Mutating an antibody against a Thermosipho DUF370 protein

The surface this antibody covers is a stretch of largely hydrophobic strands, bordered by helices and loops that carry charged side chains and a tryptophan. It belongs to a DUF370 domain-containing protein from Thermosipho. The structures and all effects on binding described here are computed, not measured.

The target sequence: MREVVKISNNLFIPRNRIIAILPVSSTVARKLRGMNKVGGKIVNMTFGGESKTILIMDSGHVFVLSKTLEEVDEALWS

The starting antibody Fv: VH: QVQLVQSGAEVKKPGASVKVSCKAFGYTFTRYIMHWVRQAPGQGLEWVGWIFPYDGDTRYAQKFQGRVTMTRDTSISTAYMELSRLRSDDTAVYYCARGGGYSAIEIVSWGQGTMVTVSS VL: DIQMTQSPSSVSASVGDRVTIACQASQYVLFLVNWYQQRPGKAPQLLIYAAGSLQSGVPSRFSGSGSGTDFTLTINSLQPEDFATYYCQQFYFLPWTFGGGTKLEIK

Co-folded model of the target and the binder:
Amino acid sequence: MREVVKISNNLFIPRNRIIAILPVSSTVARKLRGMNKVGGKIVNMTFGGESKTILIMDSGHVFVLSKTLEEVDEALWS
Amino acid sequence: QVQLVQSGAEVKKPGASVKVSCKAFGYTFTRYIMHWVRQAPGQGLEWVGWIFPYDGDTRYAQKFQGRVTMTRDTSISTAYMELSRLRSDDTAVYYCARGGGYSAIEIVSWGQGTMVTVSS
Amino acid sequence: DIQMTQSPSSVSASVGDRVTIACQASQYVLFLVNWYQQRPGKAPQLLIYAAGSLQSGVPSRFSGSGSGTDFTLTINSLQPEDFATYYCQQFYFLPWTFGGGTKLEIK
């Protein structure tokens, strides 16, 4: 498992800053759409793709990814 | 089947330490966060902290910082929680619980609990 | 730390009733709240994650809603096996914190 993980070409994350990883269900997707104006804490990193996973950071930021939970797990363990 | 089997009940005096074990079965022990959660008699749930068995990285709730140590032995798939300088208000059932994956937020599998009684 | 305040602390209801349990966070937690059920003498079990997502194997009579600071768990058509204590839990900031619980008693 890597100390700094490349999640995508534009996103490198220190593993120890992640406090939770959540898959995006239809319910979660609706919640995310309703929260698009909340103080810049929700960071969309899907680049036009479907929202599939969110990362919750110890700073309070939430990164929204187009990678599946399985793909994020592979990046963490590769 | 995922199963978490905890060590037996303990009776301790104030000022002592207790070490509770949690042996994991049915999954790859090193790939999942292990949580510790306690419950005083007749009371609610309180998160104590977690350990990531892969590298032993820990996070503790601030109120336990300096009194709790979480460790693991990957050769026997066992996690441990040690609480020192025990007080009567540490009397509780202590649960280990596995998350749903790396840094998973949902606690989906729980041990049977270990009663720790602290009395003078 | 984020305080989670549940209400009511207990409720008595009949089989077939609709029961709603409230949970309020002391500060904004987005939608990052779980709900657990604990039957007497047993470990807790996850019911709802992320405010409204139903855990696998949980009956559809359970539902959750809310965001920000105010969250609810609803049980439609209460069954005898639903006699338990229910806890909310936020997971937005460490330490993760639980509500004080709501004991549901069946008349």

Antibody residues are marked heavy or light and numbered sequentially along each chain. Each design is built on the best one so far, called the reference.

What does heavy D57T/I105R do, where D57 grazes target R15 and I105 rests on target A20 and L22? It ranks lower than the start. T57 meets target N16, while R105 shifts to target I18 and I19, hydrogen bonding to the I18 backbone. A charge may suit this hydrophobic strand poorly, though either mutation could be responsible.

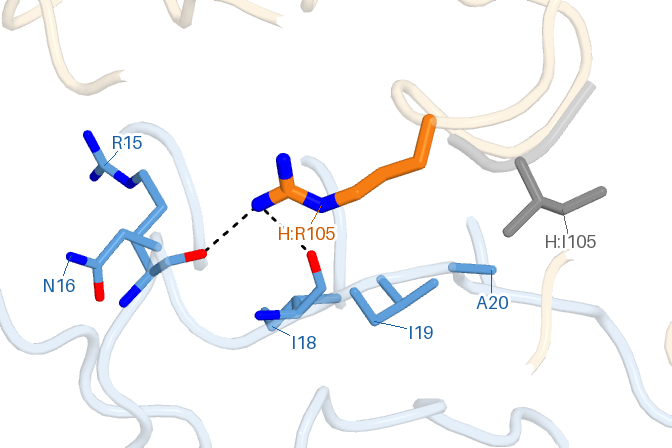
Heavy I105R, with the old binder laid onto the new pose, shows the old side chain in gray, the new in orange, and target residues including I18, I19 and A20 in blue. These views use one predicted model apiece and draw its polar contacts as dashes; the discussion ignores those that don't recur across predictions.

Heavy R31 forms a salt bridge with target D73, and heavy Y54 hydrogen bonds to the target's M1 backbone; both touch target W77. How does heavy R31G/Y54F fare? It ranks much lower. G31 makes no steady contact and F54 keeps only W77, so losing the charge and the hydroxyl together plausibly loosens this edge.

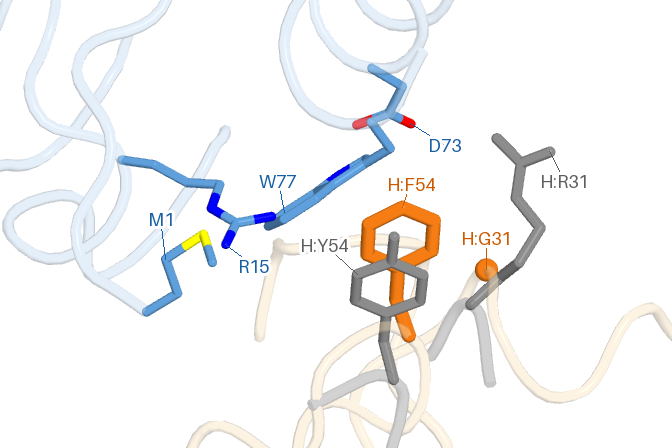
Heavy R31G/Y54F is shown with target M1, R15, D73 and W77.

What about heavy Y54K/I105P, replacing that same tyrosine and the isoleucine on target A20 and L22? This is computed to be favorable and becomes the reference. K54 leaves target M1 and hydrogen bonds to the W77 backbone, while P105 keeps the isoleucine's contacts. Lysine may suit the target's C-terminal end, and proline may stiffen CDR-H3, but their contributions cannot be separated.

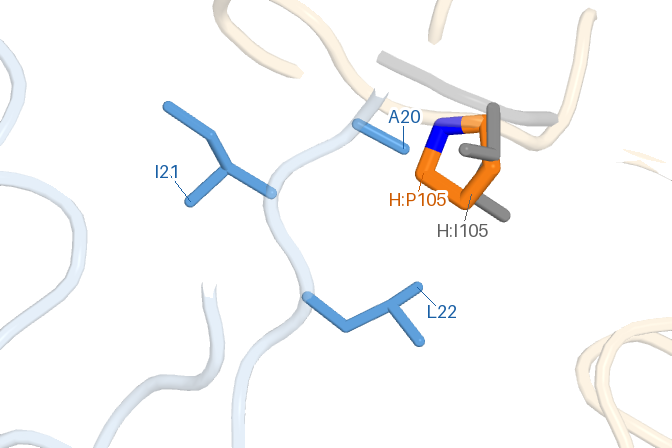
Heavy I105P appears beside target A20, I21 and L22.

Heavy D57 now brushes target N16, and light A51 brushes target K31. Does heavy D57S with light A51L matter? The ranking is about level, and the reference stays. S57 has no steady contact and L51 still only skims K31, suggesting that both are peripheral here.

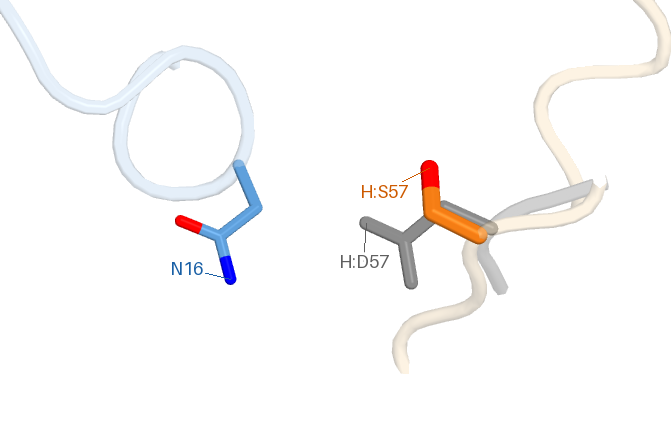
Heavy D57S is drawn with target N16.

What happens with heavy K54Y and light W96Y, whose old side chains touch target W77 and I19 respectively? The pair is computed to be strongly unfavorable. Y54 moves its hydrogen bond back to target M1, and Y96 exchanges packing against I19 for a bond to its backbone. The loss could reflect either lysine's bond to W77 or tryptophan's broad hydrophobic cover.

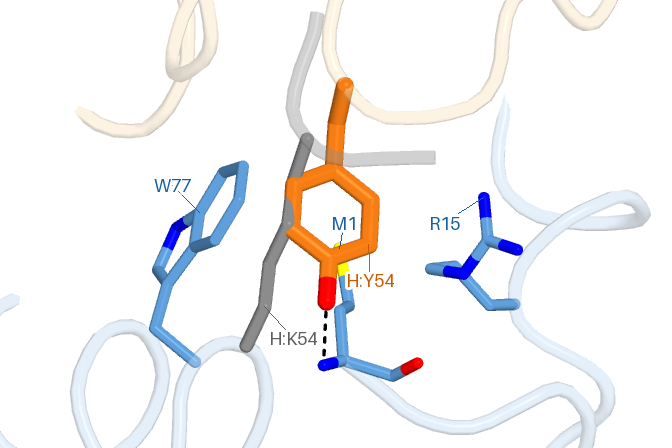
Heavy K54Y is shown among target M1, R15 and W77.

Heavy W50 lies against target I19, and heavy P105 against target A20 and L22. Where does heavy W50M/P105W land? It ranks lower. M50 loses steady contact, and W105 shifts to target I21, L22 and P23. Heavy S103 loses its backbone hydrogen bond with target I21, and heavy D55 its salt bridge with target R15. The bulky ring may push CDR-H3 out of register.

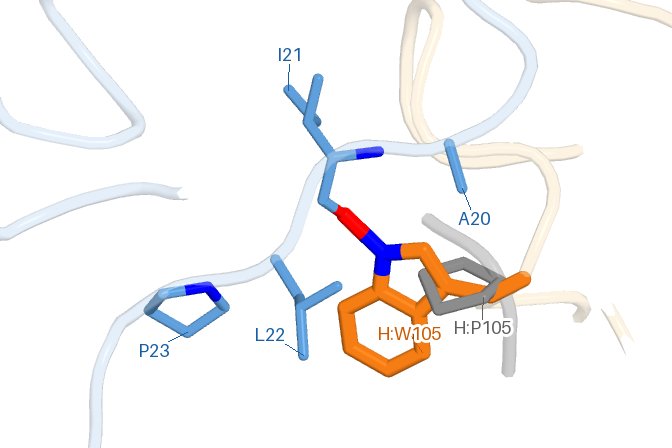
Heavy P105W appears with target A20 through P23.

And light L30Y/S53I, where L30 touches target M35 and S53 skims target S25 and T27? It ranks higher, and both mutations carry forward. Y30 reaches target I42 as well as M35, and I53 settles against T27. Added nonpolar contact at either site could explain the gain.

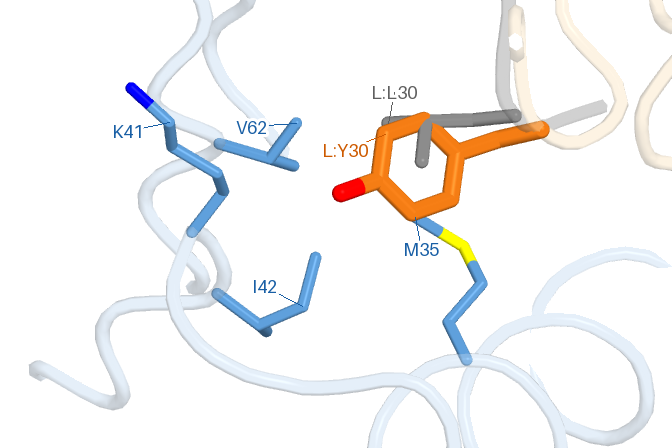
Light L30Y is shown with target M35, K41, I42 and V62.

Heavy S103 touches target A20 and pairs backbones with target I21, while heavy V108 has no steady target contact. What comes of heavy S103A/V108D? The result is computed to be unfavorable. A103 slides toward target I19 and A20, giving up the pairing. The aspartate might also disturb the loop indirectly.

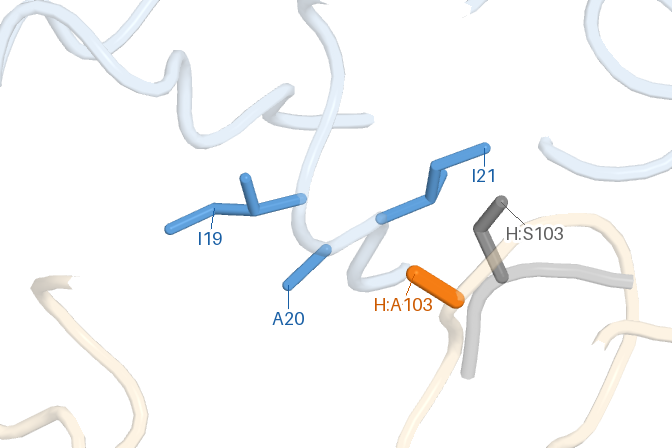
Heavy S103A is drawn beside target I19, A20 and I21.

How about heavy K54W with light I53T, changing the lysine bonded to target W77 and the isoleucine on target T27? This design ranks lower. W54 touches target M1 and W77 without the backbone bond, and T53 trades T27 for a hydrogen bond to target S25. One or both of the replaced interactions seem worth more than their substitutes.

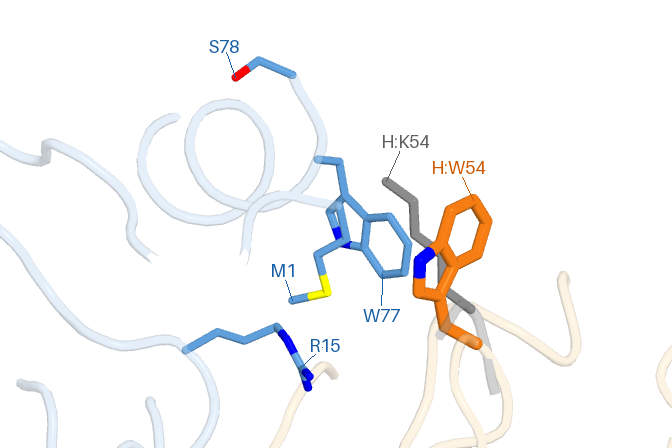
Heavy K54W appears among target M1, R15, W77 and S78.

What if heavy P105N/V108D replaces the proline on target A20 and L22, along with the noncontacting valine? It ranks below the reference. N105 touches the same residues, but heavy S103 loses its backbone pairing with target I21. Both designs containing V108D lose that bond, which casts suspicion on the aspartate without isolating it.

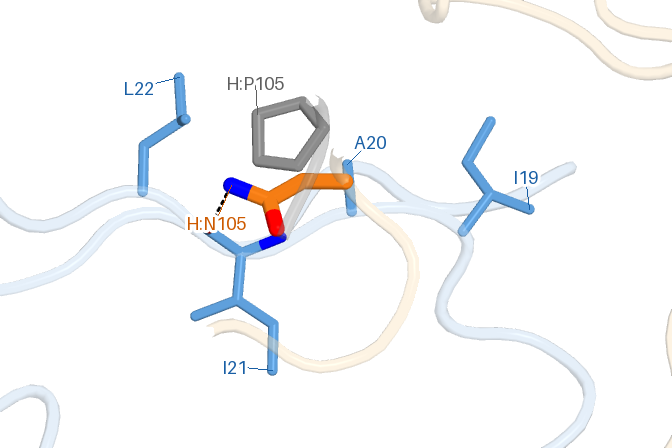
Heavy P105N is shown with target I19 through L22.

Heavy I107 makes no steady target contact, and light Y30 touches target M35 and I42. What follows from heavy I107L with light Y30L? The combination is computed to be favorable and becomes the reference. L30 keeps only M35, and L107 stays off the target. Elsewhere, heavy R31 bonds to the target's W77 backbone, heavy I33 touches W77, and heavy K54 bonds to the target's S78 backbone. Contacts at the mutated sites do not explain the gain; a subtle repositioning might.

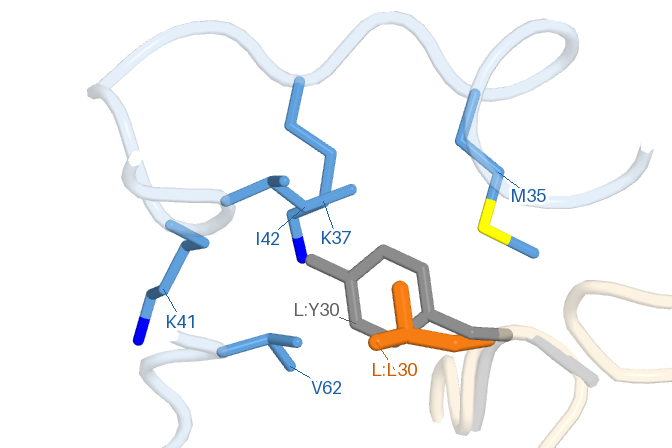
Light Y30L is drawn with target M35, K37, K41, I42 and V62.

Heavy R31 now bonds to target W77, and heavy F52 touches target R15 and W77. How does heavy R31V/F52W compare? It ranks about the same and is not kept. V31 loses the hydrogen bond but still touches W77, and W52 retains both partners, so preserved packing may be enough.

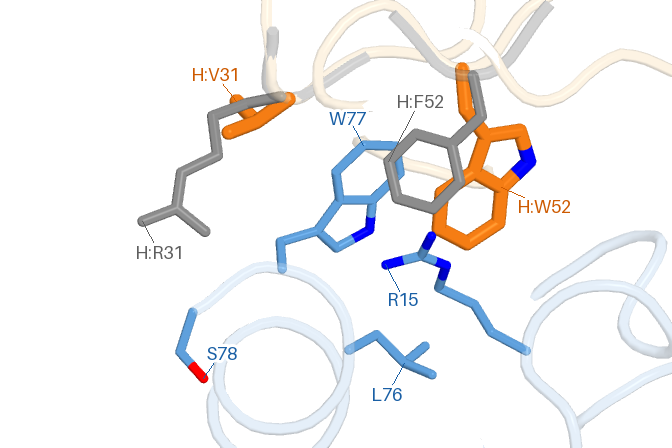
Heavy R31V/F52W appears with target R15, L76, W77 and S78.

What of heavy Y32S/A104I, at residues that only graze target W77 and I21 respectively? It is computed to be unfavorable. S32 remains marginal and I104 gains a backbone bond with I21, but heavy S103 loses a hydrogen bond to W77 and light I53 leaves target T27. The larger side chain may unsettle the surrounding fit.

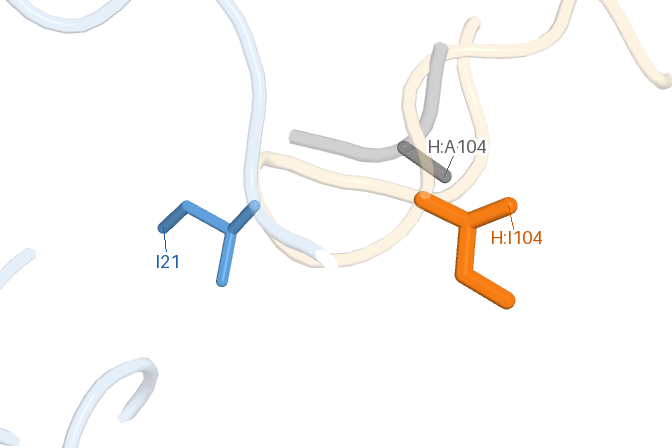
Heavy A104I is shown beside target I21.

Heavy S103 bonds to both target I21 and W77. What happens when it changes along with the marginal tyrosine, in heavy Y32S/S103A? The ranking is essentially unchanged, so the reference stands. S32 has no steady contact. A103 loses the W77 bond but keeps the backbone pairing with I21, suggesting that the serine hydroxyl is dispensable.

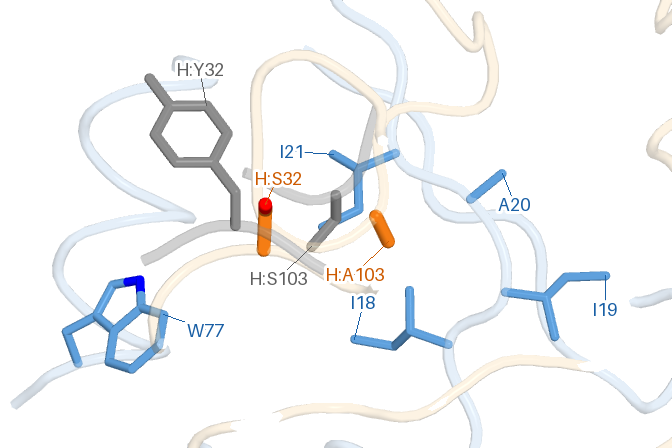
Heavy Y32S/S103A is drawn with target I18 through I21 and W77.

And heavy S103A/A104I, changing both neighbors at target I21? This pair ranks lower. A103 keeps the backbone pairing and I104 reaches target L69, while heavy R31 and K54 lose their backbone bonds to target W77 and S78 respectively. Since Y32S and S103A are tolerated together, yet each fares worse with A104I, the isoleucine is the likely liability.

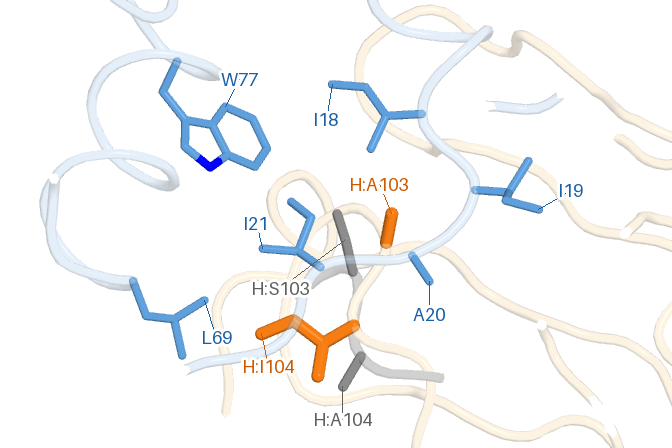
Heavy S103A/A104I appears with target I18 through I21, L69 and W77.

The best design overall carries heavy Y54K/I105P/I107L and light S53I. It ranks far higher than the start, and its interface is predicted with confidence.

Its sequence: VH: QVQLVQSGAEVKKPGASVKVSCKAFGYTFTRYIMHWVRQAPGQGLEWVGWIFPKDGDTRYAQKFQGRVTMTRDTSISTAYMELSRLRSDDTAVYYCARGGGYSAPELVSWGQGTMVTVSS VL: DIQMTQSPSSVSASVGDRVTIACQASQYVLFLVNWYQQRPGKAPQLLIYAAGILQSGVPSRFSGSGSGTDFTLTINSLQPEDFATYYCQQFYFLPWTFGGGTKLEIK

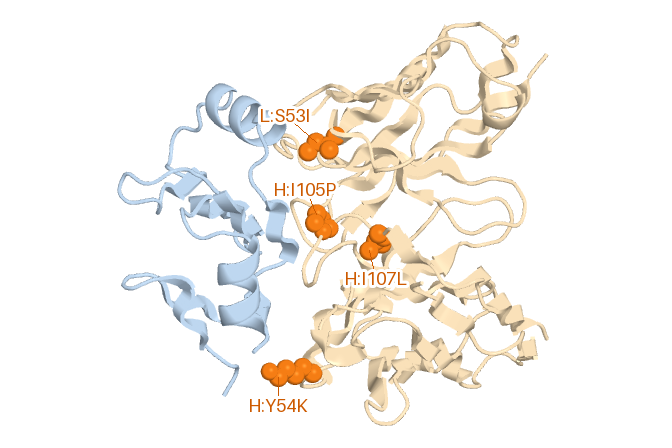
The whole final complex shows the target in pale blue and the binder in pale orange, with side chains that differ from the start as orange spheres.

The predictions favor hydrophobic cover over the target's strands: heavy W50 and light L94 on target I19, heavy P105 and light F91 on target A20 and L22, and light L32 on target I56. Heavy 103 adds backbone pairing with target I21, which serine or alanine can supply. Around the neighboring helix, the favored side chains are also nonpolar, with light I53 on target T27 and light L30 and F31 on target M35.

At the target's C-terminal end, the predictions favor packing around W77 and a lysine at heavy 54 that can bond to the backbone. They lean against aromatics at heavy 54, glycine at heavy 31, isoleucine at heavy 104, charged, polar or very large residues at heavy 105, and aspartate at heavy 108. Because every mutation comes paired with another, each of these preferences remains an inference.